Q: How does a small protein grip a surface where exposed hydrophobic side chains lie among charges, beside a strand offering backbone hydrogen bonds? That is the problem this SpoIIAA-like protein from Pontibacter poses for a 67-residue minibinder.

The target is: MNHYKDNYCHISYLPDTNQIYLKWHLPPCESKLIHCYEKGFEMAIKNQAVSWVTDNSIGFQPDLSMQRALAQLAASRMKYTSLKRFARVTPMDVFQELLTHKILNQINDLTVTTIEYEVFHNSKDAQVWCAQLNLLSVN

The starting binder, our first lead, is: MSALEKFKQSRAQQNLEMLKQFYDFYKAGNLGEFTEEQYIRAMEVVIKNAKAVDVTEEQIVEYLKRN

The two are predicted to dock like this:
């Protein structure tokens, strides 16, 4: 239904699980990083996605300026989404885990919206975890 | 093994391994650009995630003791 693709990333809306899936193929510069996340937030808002997976298995490390810009963008857009869970797929790395916590904590400090987030080291586990939102509604 | 059981097993192992790495870095004082509070908060999240897939506190303690 909704797709965005360039040389740096591929973003898909997955209707079966009501999920945004963003995969990085090449490390972006700051302007490309922000552009891609803007496309992802537009897609999440339009489709009322309840979960988001960012697949950074290539392991790029955003610098301080990128981290700040991403947190500001997310804080400005999060309240318009239906997102409940965010998953980030990274290589097994303490720095990547800490970075995810730092960015998400910055977003939570800038907004009243709280999103549940978790770090994964393969995309299958991230998608299963996000899909558990549907299992929690079963009685 | 079911898909859910495979997920739980994968997540349990991943979170225990990550927690050990956090513990070792914290004890060594290797915080990089991050504060002690950020390390503690991240460790608390990893512990919570392990418990969410049925890892017990006793298993966490034993895993960290084995190193």
């Amino acid at each position: 239904m909704n797709h965005y693709k360039d040389n740096y990333c591929h973003i898909s809306y997955l209707p079966d699980t009501n999920q945004i899936y963003l995969k990085w193929h090449l490390p972006p510069c700051e302007s490309k990083l922000i552009h891609c996340y803007e496309k992802g937030f537009e897609m999440a808002i339009k489709n009322q996605a309840v979960s988001w997976v960012t697949d950074n298995s290539i392991g790029f490390q955003p610098d301080l300026s990128m981290q700040r810009a991403l947190a500001q963008l997310a804080a400005s857009r999060m309240k318009y989404t239906s997102l409940k869970r965010f998953a980030r797929v990274t290589p097994m790395d303490v720095f990547q885990e800490l970075l995810t916590h730092k960015i998400l904590n910055q977003i939570n400090d800038l907004t009243v919206t709280t999103i549940e987030y978790e770090v994964f080291h393969n995309s299958k586990d991230a998608q299963v975890w996000c899909a558990q939102l549907n299992l929690l509604s079963v009685n | 093994m079911s898909a859910l059981e495979k997920f739980k097993q994968s997540r349990a192992q991943q979170n225990l391994e990550m927690l050990k790495q956090f513990y070792d870095f914290y004890k060594a004082g290797n915080l990089g650009e991050f504060t002690e509070e950020q390390y503690i908060r991240a460790m608390e999240v990893v512990i919570k995630n392990a418990k969410a897939v049925d890892v017990t506190e006793e298993q966490i303690v034993e895993y960290l003791k084995r190193n």

A: It has to cover nonpolar surface while finding partners for the polar groups it buries. All structures and outcomes here are computed, with no laboratory measurement behind them.

Q: Binder L4 in helix 1 grazes target Q132, and N49 in helix 2 rests on target E118. Does L4F/N49F compromise recognition?

A: Yes, predicted recognition is badly compromised, and no reliable pose emerges. The added bulk may fit poorly, but neither mutation can be singled out.

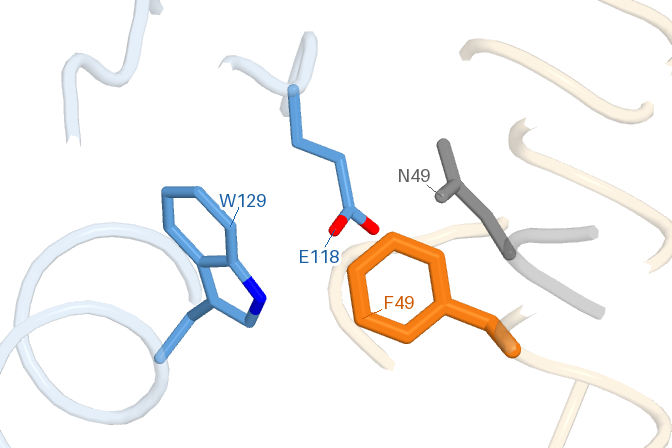
N49F is overlaid on the earlier pose near target E118 and W129, with the old side chain gray, the new orange and the target's residues blue. The close-ups each come from a single predicted structure, whose polar contacts are dashed; the description keeps to bonds found in a majority of the models.

Q: Binder R11 in helix 1 forms a salt bridge with target E118, hydrogen-bonds to the V119 backbone and touches F120 and D125. The binder's loop residue F34 covers target F95, L98, L99 and K102. Is R11K/F34L enhancing, neutral or detrimental?

A: Strongly detrimental in the prediction, with no dependable placement. Charge and hydrophobicity are conserved, so side-chain shape probably matters at one or both positions.

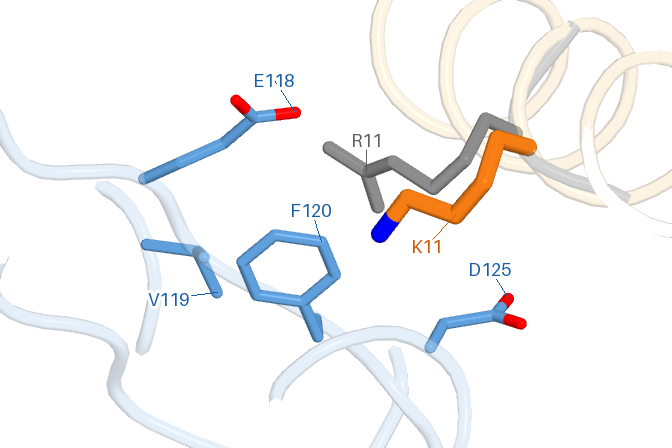
R11K is overlaid on the earlier pose beside target E118, V119, F120 and D125.

Q: In helix 1, binder Q14 hydrogen-bonds to the target backbone at V119 and H121 and lies against F120, while binder Q21 touches target V94. Does Q14A/Q21R leave binding better or worse?

A: Better, as modelled, making this the current lead. A14 only brushes target M92 and H121, while binder R21 and E17 both settle against M92. Covering that methionine may outweigh the lost hydrogen bonds, though either mutation could be responsible.

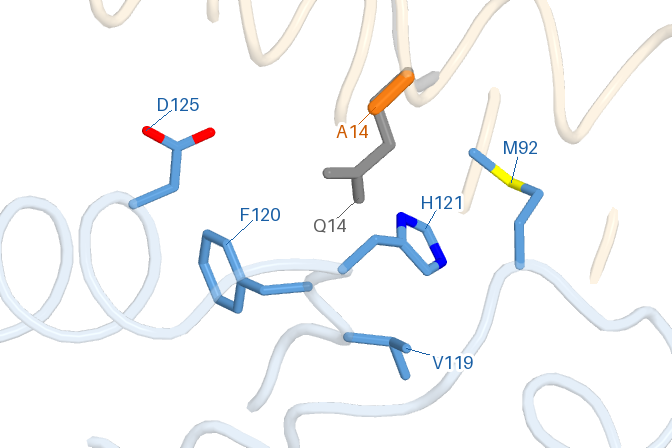
Q14A is shown with target M92, V119, F120 and H121.

Q: Binder R11 holds target E118 and V119, and E17 now meets target M92. Does R11Y/E17D improve on the current lead?

A: No, predicted binding declines sharply, leaving the pose uncertain. Tyrosine cannot form the salt bridge, and the shorter aspartate may also miss M92.

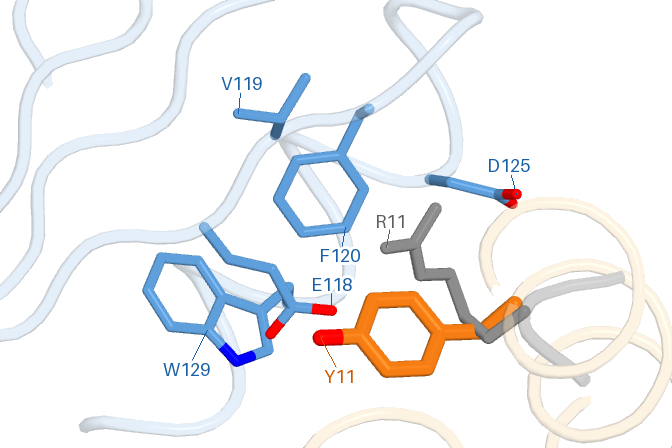
R11Y is overlaid on the earlier pose near target E118, V119, F120 and D125.

Q: Binder R21 leans on target M92. Does R21Y leave binding unchanged?

A: No, computed binding goes down. Tyrosine still touches M92, so the contacts do not explain the loss.

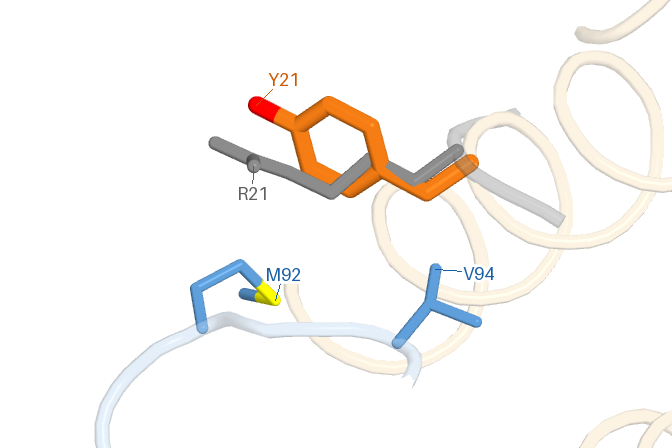
R21Y is shown beside target M92 and V94.

Q: Does R11F alone, replacing the binder's link to target E118 and V119, compromise recognition?

A: Yes, severely, according to the prediction. F11 finds no lasting contact, and binder A42 and N49 lose target H101 and E118, respectively. A nonpolar ring apparently cannot replace arginine's charge and hydrogen bonding.

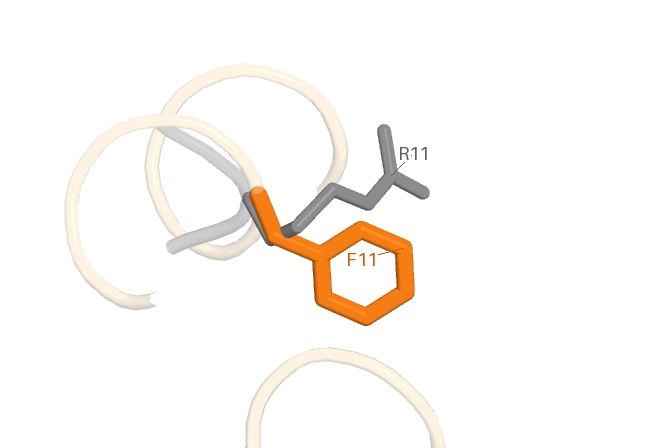
R11F is shown with the old binder overlaid on the new pose.

Q: R11N puts a polar group at that same position facing target E118 and V119. How would you classify its effect on affinity?

A: Highly detrimental, as predicted, and the binder has no settled placement. Asparagine can donate hydrogen bonds, but it is uncharged and probably too short here.

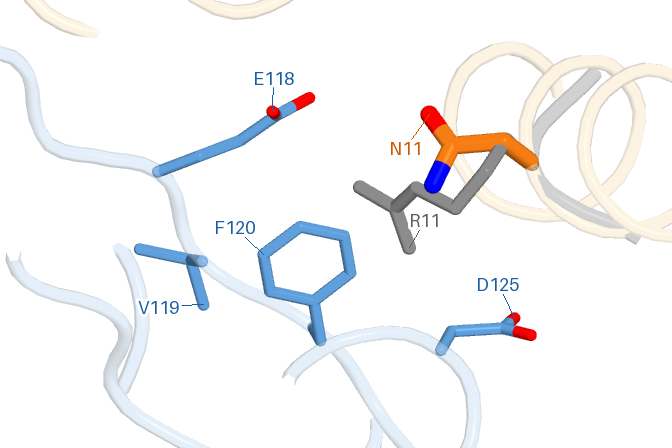
R11N is shown with target E118, V119, F120 and D125.

Q: Binder S10 in helix 1 hydrogen-bonds to target D125, and F34 covers the patch around target L98. Is binding better or worse with S10K/F34M?

A: Far worse in the model, with no trustworthy pose. Losing the serine's bond, the aromatic ring or both could account for it.

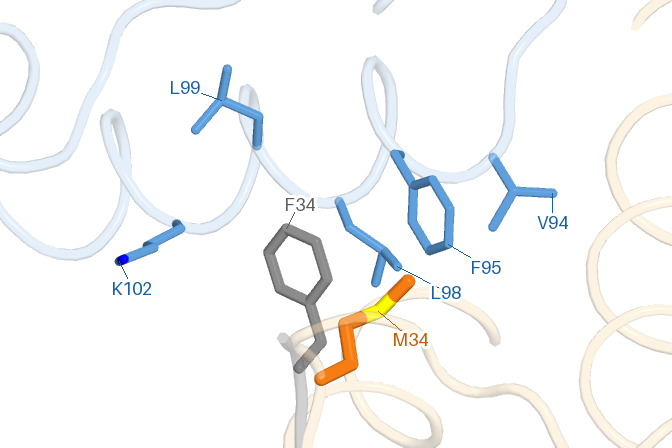
F34M is overlaid on the earlier pose against target F95, L98, L99 and K102.

Q: Binder F22 in helix 1 sits against target V94, E97 and L98. Does F22S improve binding over the current lead?

A: No, expected binding falls steeply, and the pose is unresolved. Small, polar serine likely leaves the valine and leucine uncovered.

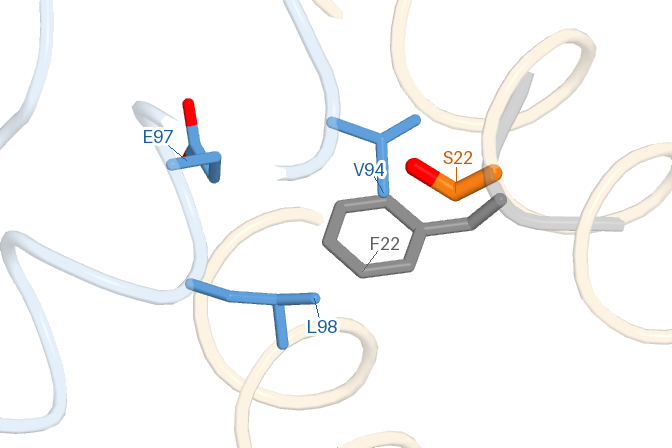
F22S is overlaid on the earlier pose near target V94, E97 and L98.

Q: Binder Q38 in helix 2 skims target L98 and K102, while R11 pairs with target E118. Does R11L/Q38W leave binding unchanged?

A: No, predicted binding drops greatly, without a clear pose. The earlier replacements suggest that losing arginine is enough, so tryptophan's effect remains unknown.

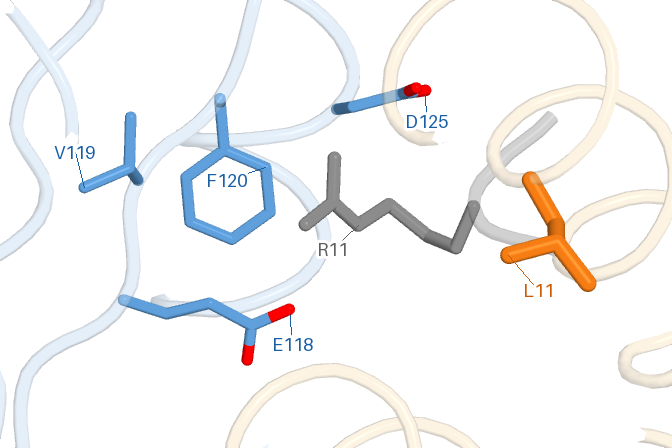
R11L is overlaid on the earlier pose beside target E118, V119, F120 and D125.

Q: Binder F34 spans target F95, L98, L99 and K102. Does F34M by itself compromise recognition?

A: Yes, modelled recognition suffers heavily. M34 keeps only L98 and the binder shifts, with F7 and S10 losing target D125 and R11 losing its bond to target V119. The broad, rigid ring seems to position the whole binder.

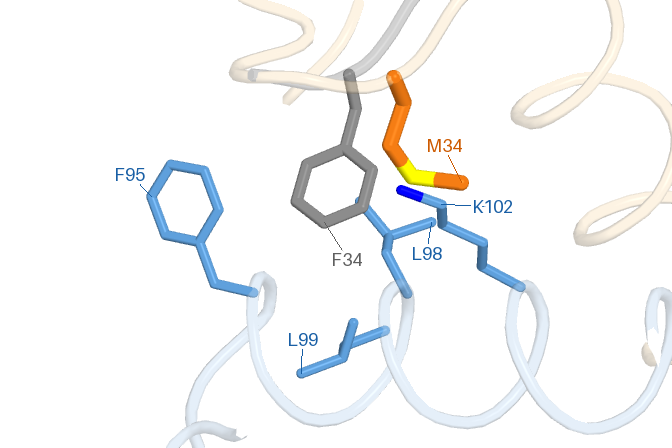
F34M is shown with target F95, L98, L99 and K102.

Q: Binder F22 contacts target V94, E97 and L98. Is F22M enhancing, neutral or detrimental?

A: Enhancing, by prediction, and it joins the current lead. Methionine touches the same residues, so the contacts alone give no explanation. Its flexible hydrophobic chain may simply fit them more comfortably.

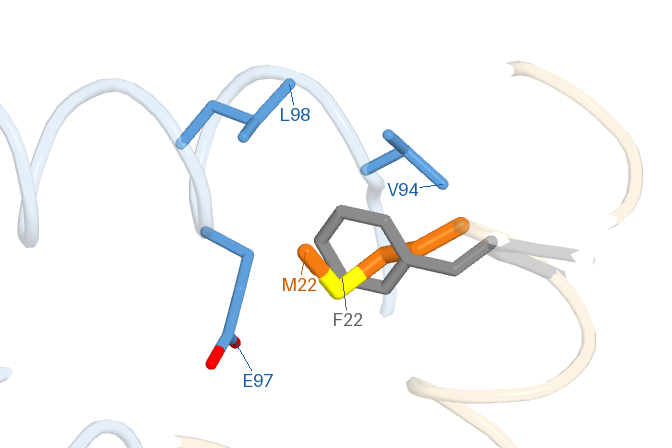
F22M is shown against target V94, E97 and L98.

Q: Binder R41 in helix 2 rests on target N105. Does R41D leave binding better or worse?

A: Neither, as predicted binding looks about equal, and the lead keeps arginine. D41 has no stable partner, and binder E33 loses its salt bridge to target K102, which suggests these contacts contribute little.

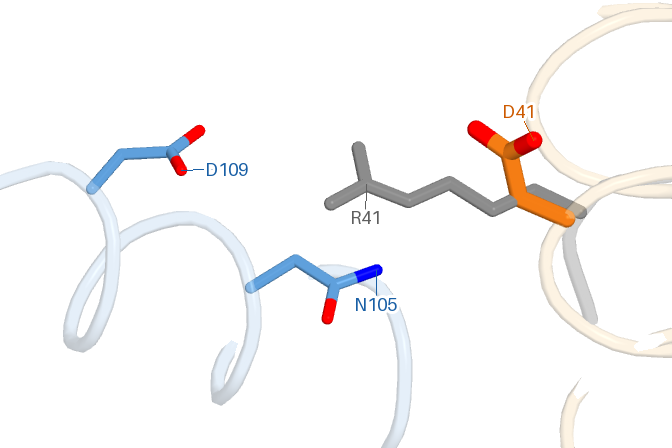
R41D is shown near target N105 and D109.

Q: Binder M22 lies on target V94, E97 and L98, and N49 on target E118. Does the M22Q/N49H variant have improved binding?

A: No, computed binding declines greatly. H49 keeps E118 and bonds to the target's Y117 backbone, but Q22 loses E97, and binder E17 and R21 lose contacts with target M92. A polar amide may suit position 22 poorly, though histidine could share the blame.

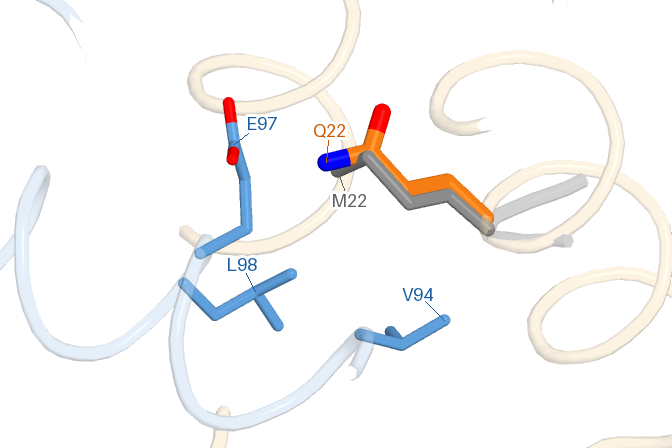
M22Q is shown with target V94, E97 and L98.

Q: In helix 2, binder Q38 lightly touches target L98 and K102, and Y39 lies against target V94 and L98. Does Q38D/Y39V leave binding unchanged?

A: No, predicted binding goes up, and both mutations enter the current lead. D38 meets K102 and V39 keeps L98. Binder N15 gains a hydrogen bond to target E118, while binder S10 loses its bond to D125. Aspartate may complement the lysine's charge, and the smaller valine may let the helices resettle, but their contributions cannot be separated.

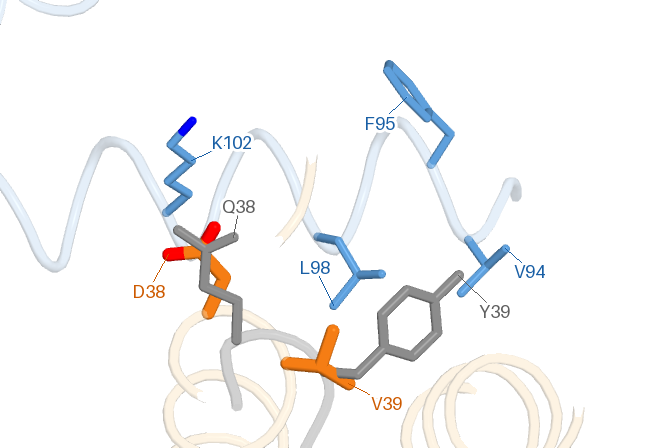
Q38D/Y39V is shown with target V94, F95, L98 and K102.

Q: Binder F7 in helix 1 covers target D125, V128 and W129, and V45 in helix 2 meets target H101 and Y117. Does F7K/V45F compromise recognition?

A: Yes, predicted recognition is much poorer. F45 keeps both partners, but K7 merely grazes D125, and binder R11 and N15 lose hydrogen bonds. Lost aromatic packing is a plausible cause, although bulk at 45 may contribute.

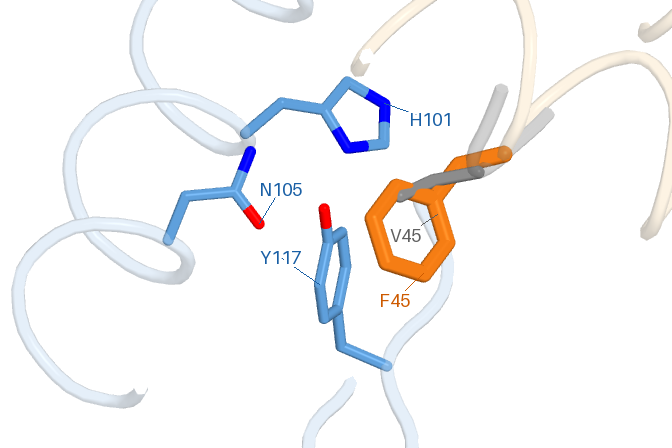
V45F is shown beside target H101, N105 and Y117.

Q: Binder M22 now touches target E97, L98 and H101. How would you classify M22R?

A: Strongly detrimental to modelled affinity, despite a new salt bridge to E97 and a hydrogen bond to H101. Binder V46 loses H101, and burying a charge beside L98 may cost more than the new bonds repay.

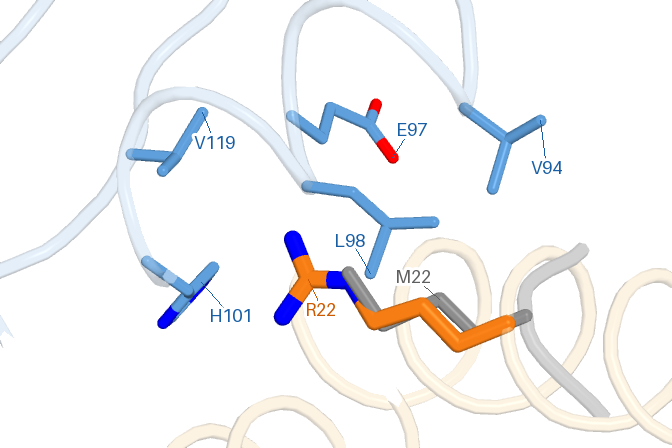
M22R is shown with target V94, E97, L98 and H101.

Q: Binder R11 engages target E118, V119 and F120, and D38 touches target K102. Is R11A/D38Y better or worse than the current lead?

A: Much worse in the prediction. Y38 bonds to the target backbone at L98 and K102, but A11 scarcely reaches target D125. The missing arginine is the likely cause, though this pair does not isolate it.

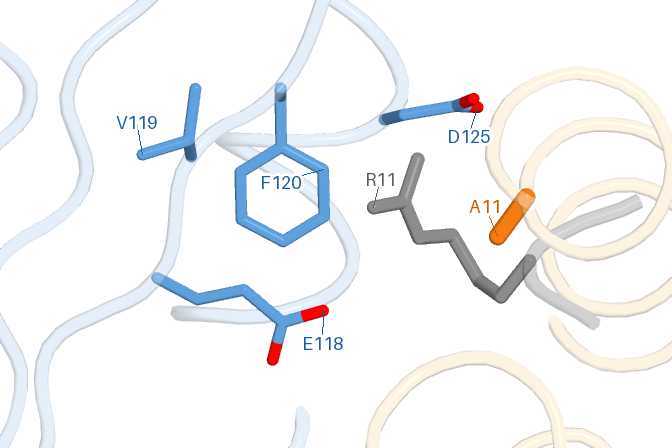
R11A is shown near target E118, V119, F120 and D125.

Q: Which design ranks highest overall?

A: The one carrying Q14A/Q21R/F22M/Q38D/Y39V, which has a confidently modelled interface and is predicted to bind far better than the start.

Its sequence is: MSALEKFKQSRAQANLEMLKRMYDFYKAGNLGEFTEEDVIRAMEVVIKNAKAVDVTEEQIVEYLKRN

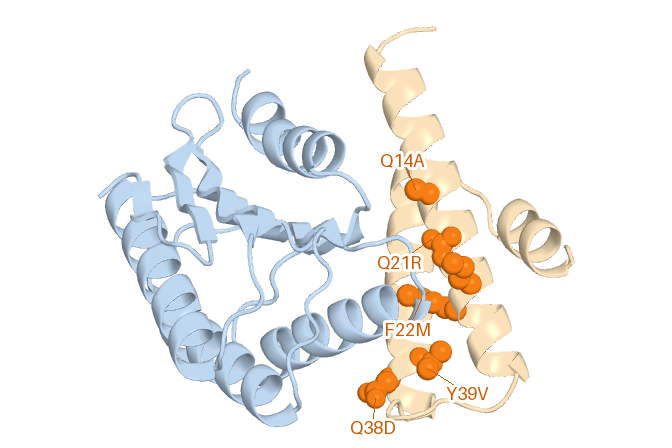
The final complex has the target in pale blue and the binder in pale orange, with side chains that differ from the start as orange spheres.

Q: What does this target want from a binder?

A: The predictions favor arginine at binder position 11, reaching target E118 and the V119 backbone, and phenylalanine at 34, spread across target F95, L98, L99 and K102. At 22 they favor a hydrophobic side chain beside target L98, with methionine ahead of phenylalanine. Arginine beats tyrosine at 21, while 41 tolerates a charge reversal. Support for binder F7, A14, D38 and V39 comes only from paired mutations.

They argue against replacing binder R11, trading the F34 ring for a flexible chain, or putting a polar or charged group at 22, even one that adds a salt bridge.